Q: The target is an Hpt domain-containing protein from Roseobacteraceae.

Target sequence: MCRQISRSPLQRLLVAIGGGRDDLDELRSEYLSMAPELVQRLIGAHARGDLETLRITAHELKYNARDFGAEDLADLCEALERRARQGADIDRGELDKIAAAEENARVLLARLDLSDV

Starting nanobody, numbered sequentially along the chain: DVQLVESGGGLVQPGGSLRLSCAASESVSKRWVMAWYRQGPGEQRELVAVIYSPRPFQYADSVKGRFTISRDNAKNMVYLLMSNLRPEDTAVYYCNRDKHGPWGQGTQVTVSS

Predicted starting complex, target first:
């Protein structure tokens, strides 16, 4: 399924933190807590017309989603970041796609057996 | 998309202190995971410390209790405060989020009696 969590980024993260899967699990838990908060920040920034906050928040979520293998979410955030940087008119539908992708990635990542990483 | 510039190295006596800085090109709150690595003469790069967003995450056993990793997201800076330095801490120090690169120039730390 093209919406699966990519394991290569998780393998790189595991190596970066010294190879402990309990440590990777702790990082996963932090990601699962922080990612939804960034989506809410995107929604709030969009409602206020705050393109700078929108761009910065999309940038942050993009890199961290990629670090945890949520590539579809990262790609959507990259597109949003680019459009915000260009001053584009961003509709709510783009944010709804990001929110849906974040929820999907959150469920898949929470279920992922880290022993397979 | 990420550019990394390390600084703050130098020559110190054993027991001395240094603070290393890593300037990143990213905006505020970019990568939640950042790390310091070091490479001594003739050695492979090894992990020194990891930070996850606002707090230290882990340290290599050889530096635990002596080194402190921290960051200032507003300035896009990551720091490594090194205390009670020993000759075996002599190395080029690099910041990165994984050990495969791309790497900056690094900053040389030399601890000699």
């Amino acid at each position: 399924m093209c919406r699966q969590i990519s394991r290569s980024p998780l393998q790189r993260l595991l190596v970066a933190i010294g190879g402990g899967r309990d440590d990777l699990d702790e990082l996963r838990s932090e990601y699962l807590s922080m990612a939804p908060e960034l989506v809410q920040r995107l929604i709030g920034a969009h409602a206020r017309g705050d393109l700078e906050t929108l761009r910065i928040t999309a940038h942050e979520l993009k890199y961290n989603a990629r670090d945890f293998g949520a590539e579809d979410l990262a790609d959507l955030c990259e597109a949003l970041e680019r459009r915000a940087r260009q001053g584009a008119d961003i509709d709510r539908g783009e944010l709804d796609k990001i929110a849906a992708a974040e929820e999907n990635a959150r469920v898949l990542l929470a279920r992922l057996d880290l022993s397979d990483v | 998309d990420v550019q990394l510039v390390e600084s703050g190295g130098g020559l110190v006596q054993p027991g001395g202190s240094l603070r290393l800085s890593c300037a990143a090109s990213e905006s505020v709150s970019k990568r939640w995971v950042m790390a310091w690595y070091r490479q001594g003469p003739g050695e492979q790069r090894e992990l020194v410390a990891v930070i996850y967003s606002p707090r230290p995450f882990q340290y290599a056993d050889s530096v635990k209790g002596r080194f402190t990793i921290s960051r200032d997201n507003a300035k896009n800076m990551v720091y490594l405060l090194m205390s009670n330095l020993r000759p075996e801490d002599t190395a080029v120090y690099y910041c990165n989020r994984d050990k495969h690169g791309p790497w900056g120039q690094g900053t040389q730390v030399t601890v000699s009696s």

A: All structures and binding outcomes here are computed from models of the complex rather than measured.

Q: What does the first step, Arg31Tyr in the binder's CDR1, do?

A: Predicted affinity decreases. Arg31 packs against the target's Tyr63 and forms a salt bridge with its Asp67, whereas the variant has no reliable pose. Tyrosine cannot supply that positive charge, which may explain the loss.

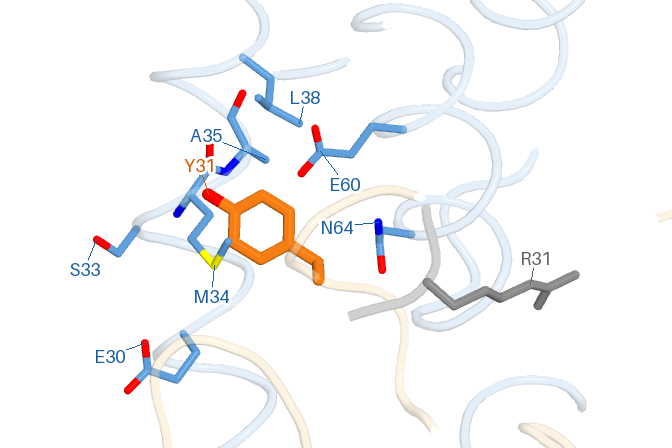
Arg31Tyr overlaid on the earlier pose near target Met34, Glu60 and Asn64, with the old side chain gray, the new one orange and target residues blue. Dashes in these pictures mark polar contacts in a single prediction; the text follows the consensus of the predictions, so the two can differ.

Q: And Lys30Asn, next door?

A: It ranks worse, and the model cannot place it with confidence. Lys30 hydrogen-bonds to the target's Asn64 through its backbone, which asparagine could also do, so that contact does not explain the result.

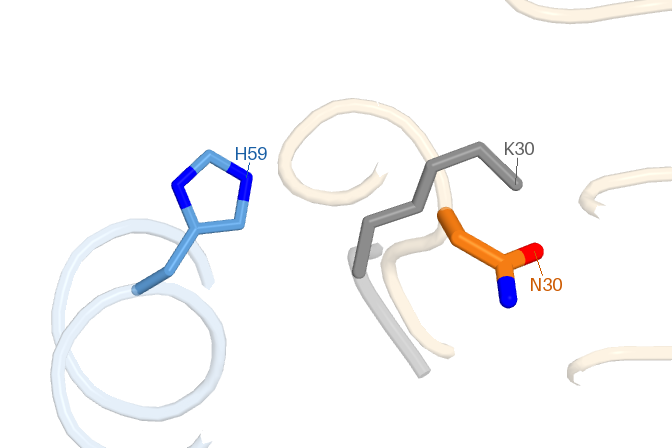
Lys30Asn overlaid on the earlier pose, beside target His59.

Q: What about Tyr52Phe in CDR2?

A: This is a large predicted gain, and it becomes the working design. Tyr52 hydrogen-bonds to the backbone of the target's Leu27 and Tyr31 and packs against Leu27, Glu30 and Phe68. Phenylalanine gives up the bonds, keeps the packing and extends it to Tyr31 and Met34. This largely hydrophobic patch seems to prefer a ring without a hydroxyl. Elsewhere, the binder's Tyr37 gains a hydrogen bond to the backbone of target Ala16, while its Phe57 loses touch with target Ile17.

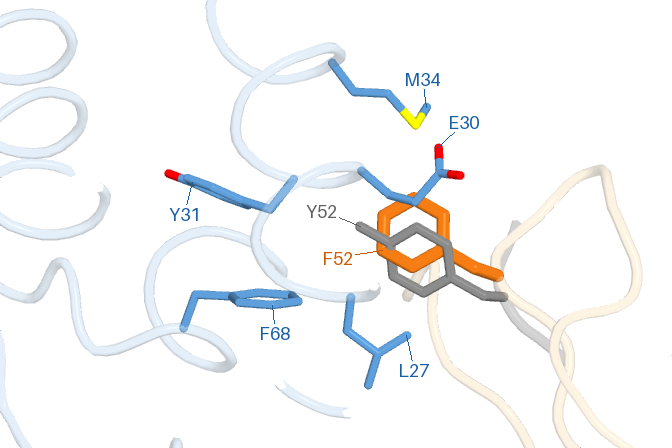
Tyr52Phe among target Leu27, Glu30, Tyr31, Met34 and Phe68.

Q: How does Trp32Leu in CDR1 fare?

A: It is expected to be a much weaker binder. Trp32 packs against the target's Tyr31, Met34, Leu38 and Asn64, hydrogen-bonds to Glu60, and bonds to Asn64 through its backbone. With leucine, no dependable pose emerges. The smaller side chain probably cannot span this surface, and it has no ring NH to offer Glu60.

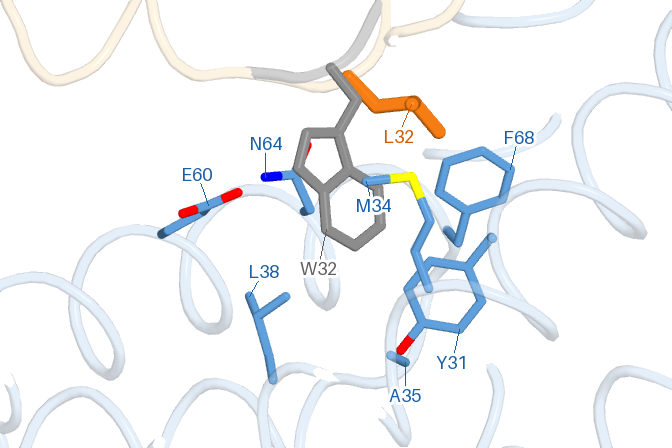
Trp32Leu overlaid on the earlier pose, near target Tyr31, Met34, Leu38, Glu60 and Asn64.

Q: What if Phe52Leu and Phe57Val come together in CDR2?

A: Predicted affinity decreases sharply. Two rings disappear: Phe52 from its hydrophobic patch, and Phe57 from against the target's Asp23, Glu26 and Leu27. The variant's placement is uncertain. Lost packing is a plausible cause, but this step cannot apportion it between the changes.

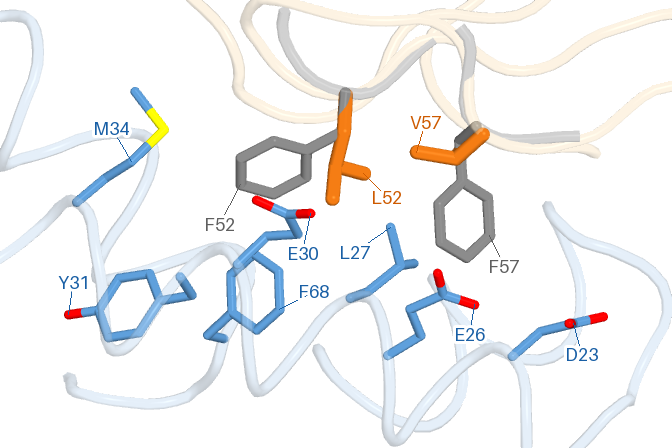
Phe52Leu and Phe57Val overlaid on the earlier pose, near target Asp23, Glu26, Leu27, Glu30 and Phe68.

Q: And Arg31Ile with Phe57Thr?

A: The pair ranks far worse, with no trustworthy pose. Isoleucine cannot make the salt bridge to the target's Asp67, and threonine offers much less surface to its Asp23, Glu26 and Leu27. Either change could be responsible, or both.

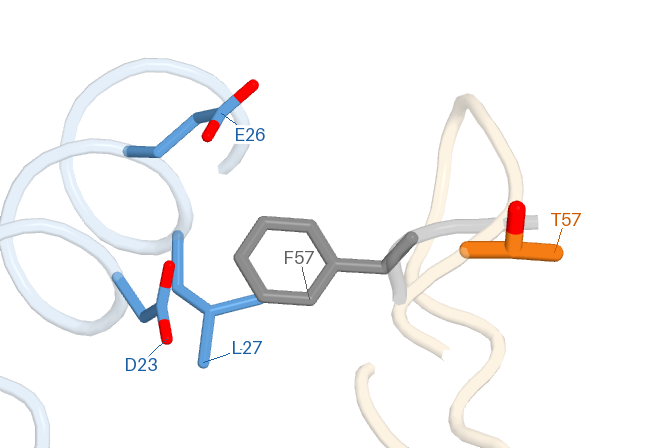
Phe57Thr overlaid on the earlier pose, beside target Asp23, Glu26 and Leu27.

Q: What does Lys99Pro do in CDR3?

A: Predicted affinity increases, and the change joins Phe52 in the working design. Lysine packs against the target's Val15, while proline reaches both Val15 and Ala16. A compact, uncharged ring likely suits these small nonpolar residues, and it may also steady the loop.

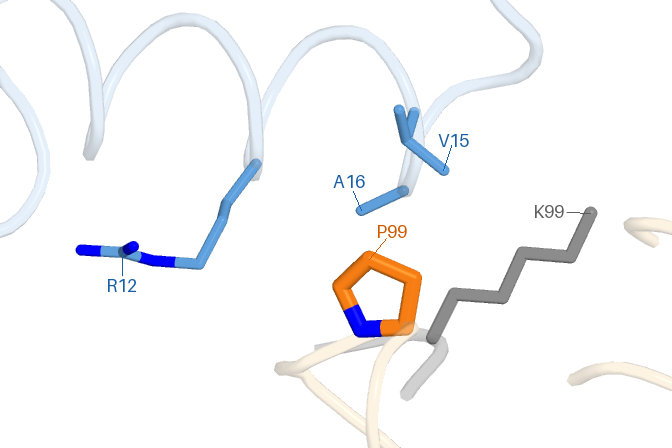
Lys99Pro beside target Arg12, Val15 and Ala16.

Q: With Pro99 in place, how does Trp32Leu do?

A: It is again a large predicted loss. Tryptophan's broad packing and its bond to the target's Glu60 give way to a complex that cannot be modelled reliably. The CDR3 change evidently does not compensate.

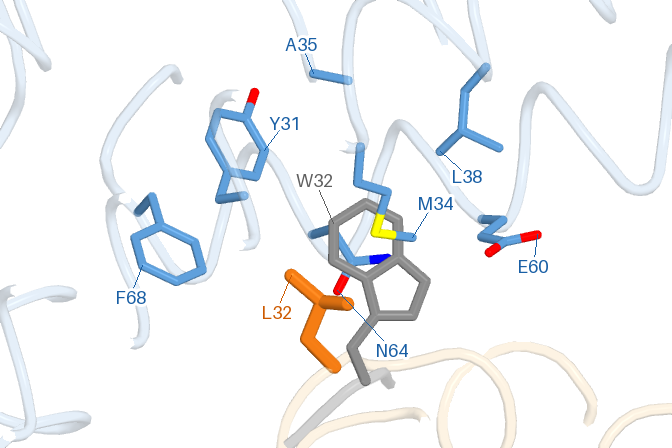
Trp32Leu near target Tyr31, Met34, Leu38, Glu60 and Asn64.

Q: What about Asp98Leu in CDR3?

A: That ranks much worse. Asp98 only grazes the target's Arg12. Leucine packs against target Ala16, but the binder shifts. Its Pro99 picks up target Asp67, while its Ser27, Val33 and Val50 lose their packing on target Tyr63, Leu13 and Ile17, respectively. The new contacts seem to come at the cost of the overall fit.

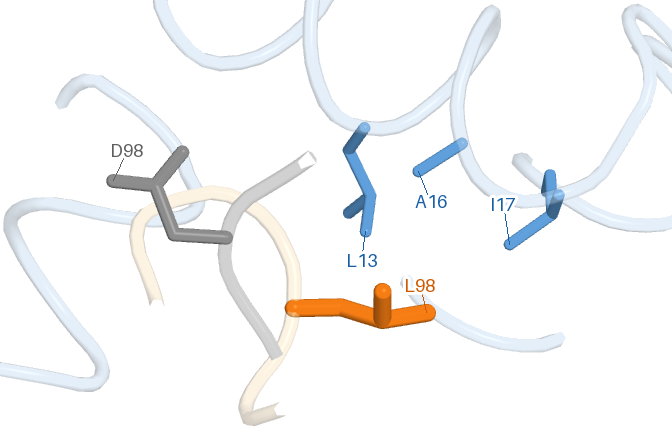
Asp98Leu near target Leu13, Ala16 and Ile17, with the earlier binder overlaid on the new pose.

Q: And Ser27Lys in CDR1?

A: Predicted affinity is essentially unchanged, so the working design keeps serine. Ser27 packs against the target's Tyr63, which lysine merely brushes. That contact appears to contribute little.

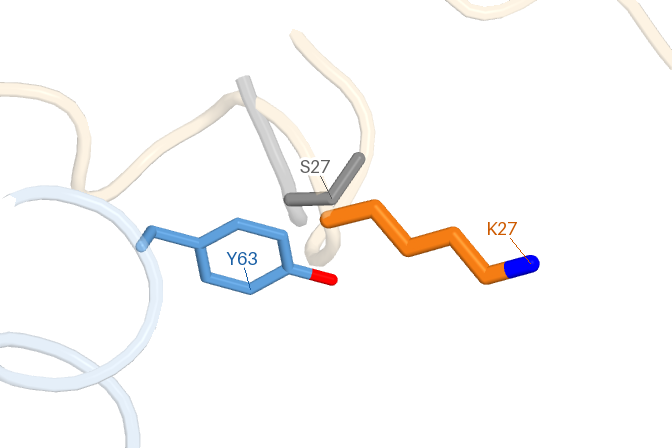
Ser27Lys beside target Tyr63.

Q: How does Phe52Leu fare alone?

A: It is expected to be a weaker binder. In the working design, Phe52 touches the target's Leu27, Glu30, Met34 and Phe68, and leucine retains only Leu27 and Glu30. Being hydrophobic is apparently not enough without the ring's reach.

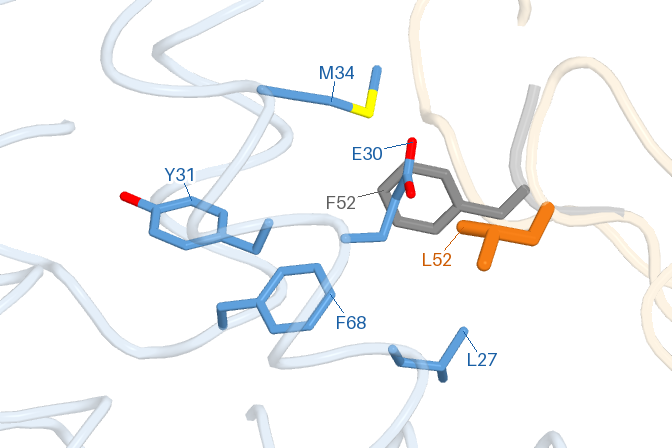
Phe52Leu among target Leu27, Glu30, Tyr31, Met34 and Phe68.

Q: What happens with Val33Gln in CDR1?

A: A large predicted loss follows. Val33 rests against the target's Leu13 and Leu27, while the glutamine variant has no convincing pose. A longer, polar side chain is probably a poor match for those leucines.

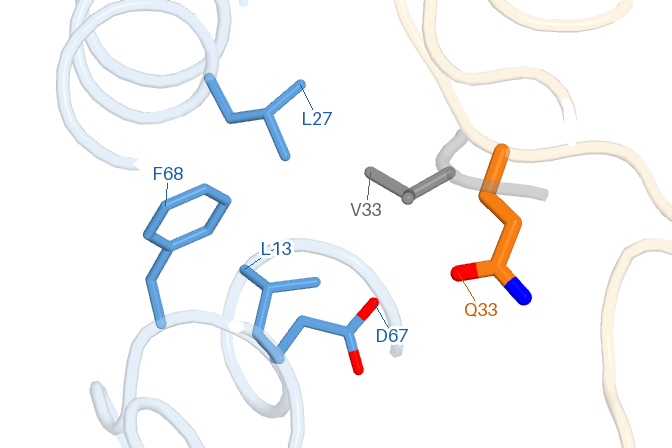
Val33Gln near target Leu13, Leu27, Asp67 and Phe68.

Q: What does Phe57Ile do?

A: Predicted affinity decreases steeply. Phenylalanine packs against the target's Asp23, Glu26 and Leu27, but isoleucine makes only glancing contact with Asp23 and Leu27. A shorter side chain that branches close to the backbone seems unable to cover the same stretch of helix.

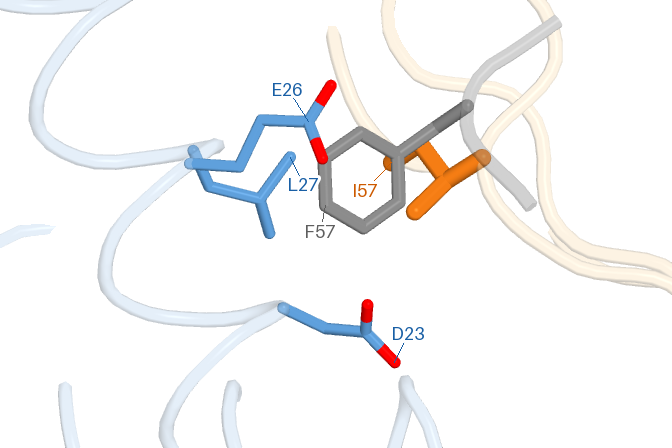
Phe57Ile beside target Asp23, Glu26 and Leu27.

Q: And Phe57Leu?

A: It ranks worse than the working design, though the drop is smaller than with isoleucine. Leucine holds on to the target's Glu26 and Leu27 and loses Asp23. Branching farther out may let it mimic part of the ring.

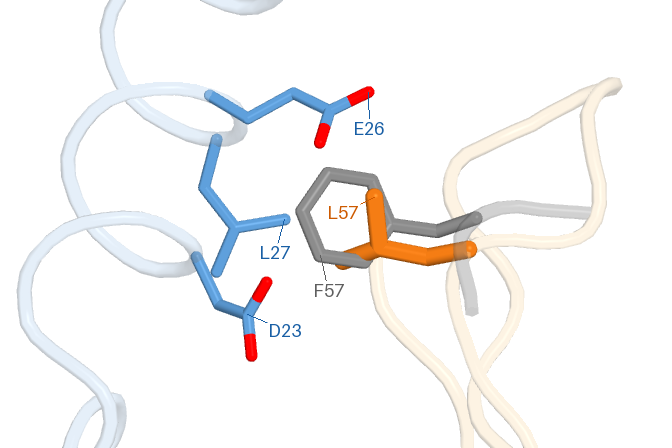
Phe57Leu beside target Asp23, Glu26 and Leu27.

Q: What about Phe57Tyr?

A: The result is a large predicted loss. Tyrosine keeps phenylalanine's packing partners and adds hydrogen bonds to the target's Asp23, including its backbone, so the contacts do not account for the outcome. Stripping water from the hydroxyl and the aspartate might cost more than the bonds return.

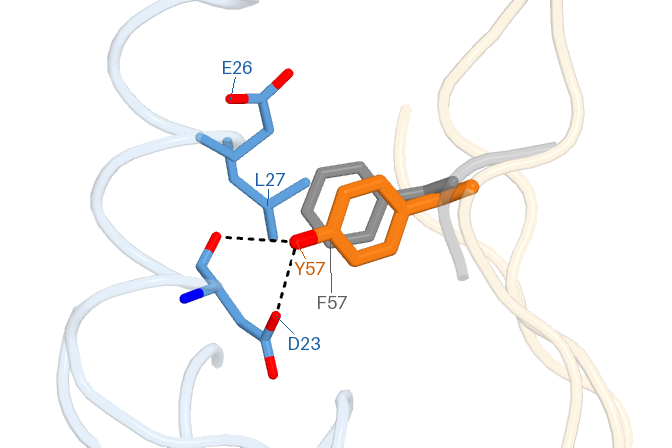
Phe57Tyr beside target Asp23, Glu26 and Leu27.

Q: How do Pro54Gly and Gln58Leu do together in CDR2?

A: They bring a predicted gain, and both enter the working design. Position 54 has no lasting contact with the target as either residue. At 58, glutamine's hydrogen bond to the backbone of target Ile17 is replaced by leucine packing against target Asp23. The binder's Ser53 also gains contact with target Met34, while its Phe52 loses target Phe68. Glycine's flexibility may let the loop settle differently, but neither change can be credited alone.

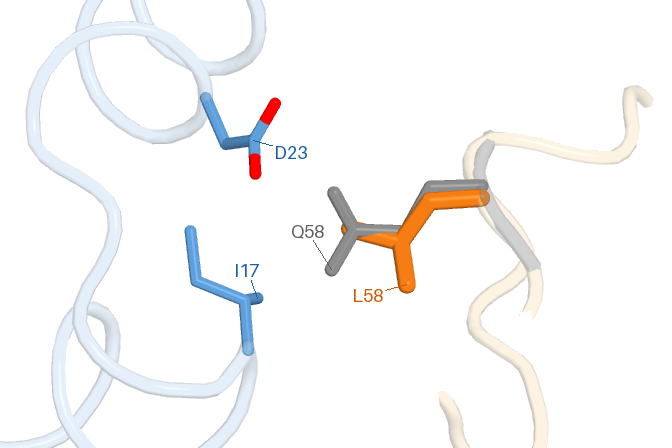
Gln58Leu near target Ile17 and Asp23.

Q: What about Trp32Leu combined with His100Asp in CDR3?

A: This is expected to be a far weaker binder. Leu32 keeps the target's Tyr31, Met34 and Asn64 and adds Phe68, but loses Leu38 and the bond to Glu60. His100 packs against target Arg12, whereas aspartate finds no stable contact despite its complementary charge. The binder's Glu26 gains a backbone hydrogen bond to target His59, but its Lys30 loses the one to target Asn64, and its Phe52 and Ser53 both lose target Met34. The step does not separate the two changes.

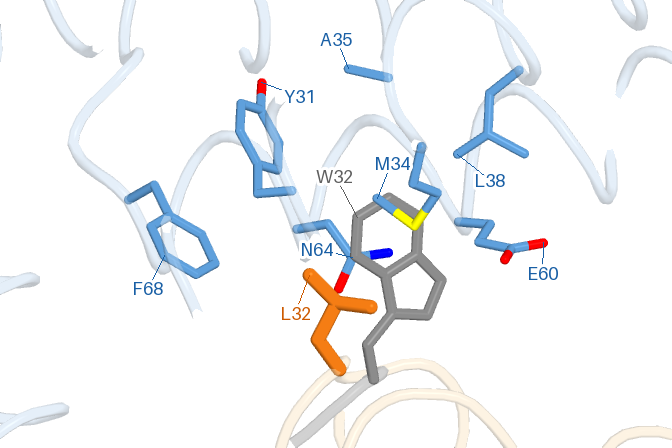
Trp32Leu near target Tyr31, Met34, Leu38, Glu60, Asn64 and Phe68.

Q: And Trp32Leu by itself on this working design?

A: It ranks far worse, so His100Asp is not needed for a large drop. Leucine still packs against the target's Tyr31, Met34 and Asn64 and keeps the backbone bond, yet Leu38 and Glu60 are again lost, which suggests that tryptophan's size and ring NH matter. The binder's Ser53 and Leu58 also lose their contacts with target Met34 and Asp23, respectively.

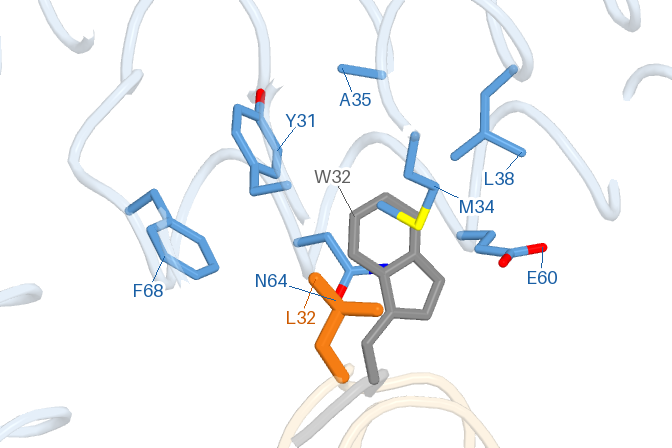
Trp32Leu near target Tyr31, Met34, Leu38, Glu60 and Asn64.

Q: What does Pro56Thr do in CDR2?

A: Predicted affinity decreases greatly, and the pose becomes uncertain. Pro56 has no persistent contact with the target, so contacts offer no explanation. Its rigid backbone may help position the binder's neighboring Arg55 and Phe57.

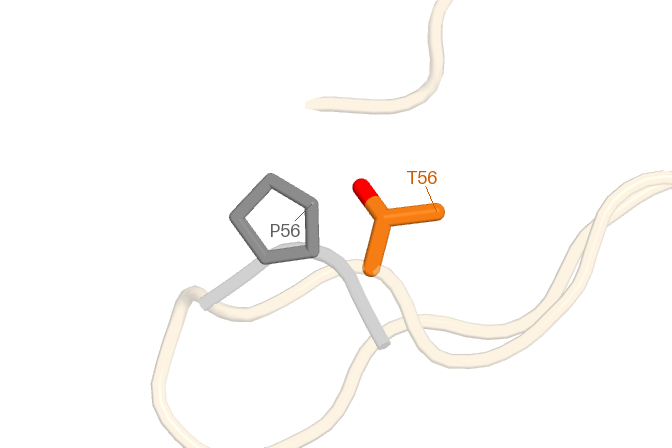
Pro56Thr, with no target residue close enough to be drawn.

Q: Which design ranks best overall?

A: The one carrying Tyr52Phe, Pro54Gly, Gln58Leu and Lys99Pro. It is expected to be a much stronger binder than the starting nanobody, and its interface is modelled with confidence.

Its sequence is: DVQLVESGGGLVQPGGSLRLSCAASESVSKRWVMAWYRQGPGEQRELVAVIFSGRPFLYADSVKGRFTISRDNAKNMVYLLMSNLRPEDTAVYYCNRDPHGPWGQGTQVTVSS

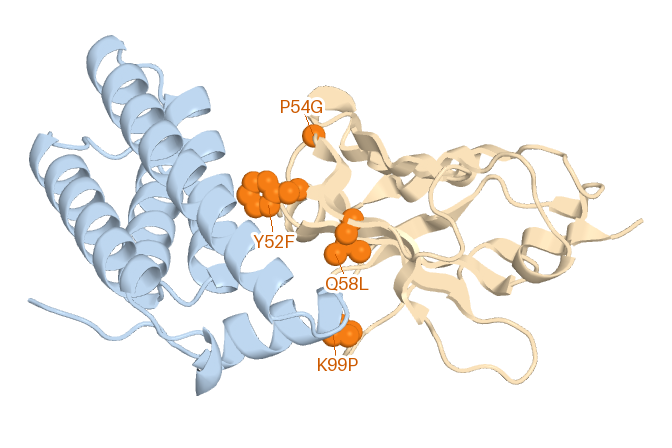
The final complex, with the target pale blue, the binder pale orange and the side chains that differ from the start as orange spheres.

Q: What does this target want from a binder?

A: The predictions favor aromatic side chains of just the right shape against its helices. These are tryptophan at binder position 32, reaching target Tyr31, Met34, Leu38 and Glu60; phenylalanine at 52, against target Leu27, Glu30 and Met34; and phenylalanine at 57, along target Asp23, Glu26 and Leu27.

Around them, the models prefer a small hydrophobic valine at binder position 33, by target Leu13 and Leu27, and arginine at 31, paired with target Asp67. The binder's Arg55 and Arg97 also form salt bridges, with target Glu30 and Asp67 respectively, though neither is varied here. Lys30 is worth keeping, as are prolines at 56 and 99, and Gly54 with Leu58 is favored as a pair.

The predictions argue against swapping the aromatic rings for aliphatic side chains, putting a hydroxyl on the ring at 52 or 57, or placing glutamine at 33 or leucine at 98. On this surface, an extra hydrogen bond or hydrophobic contact is no guarantee of a predicted gain.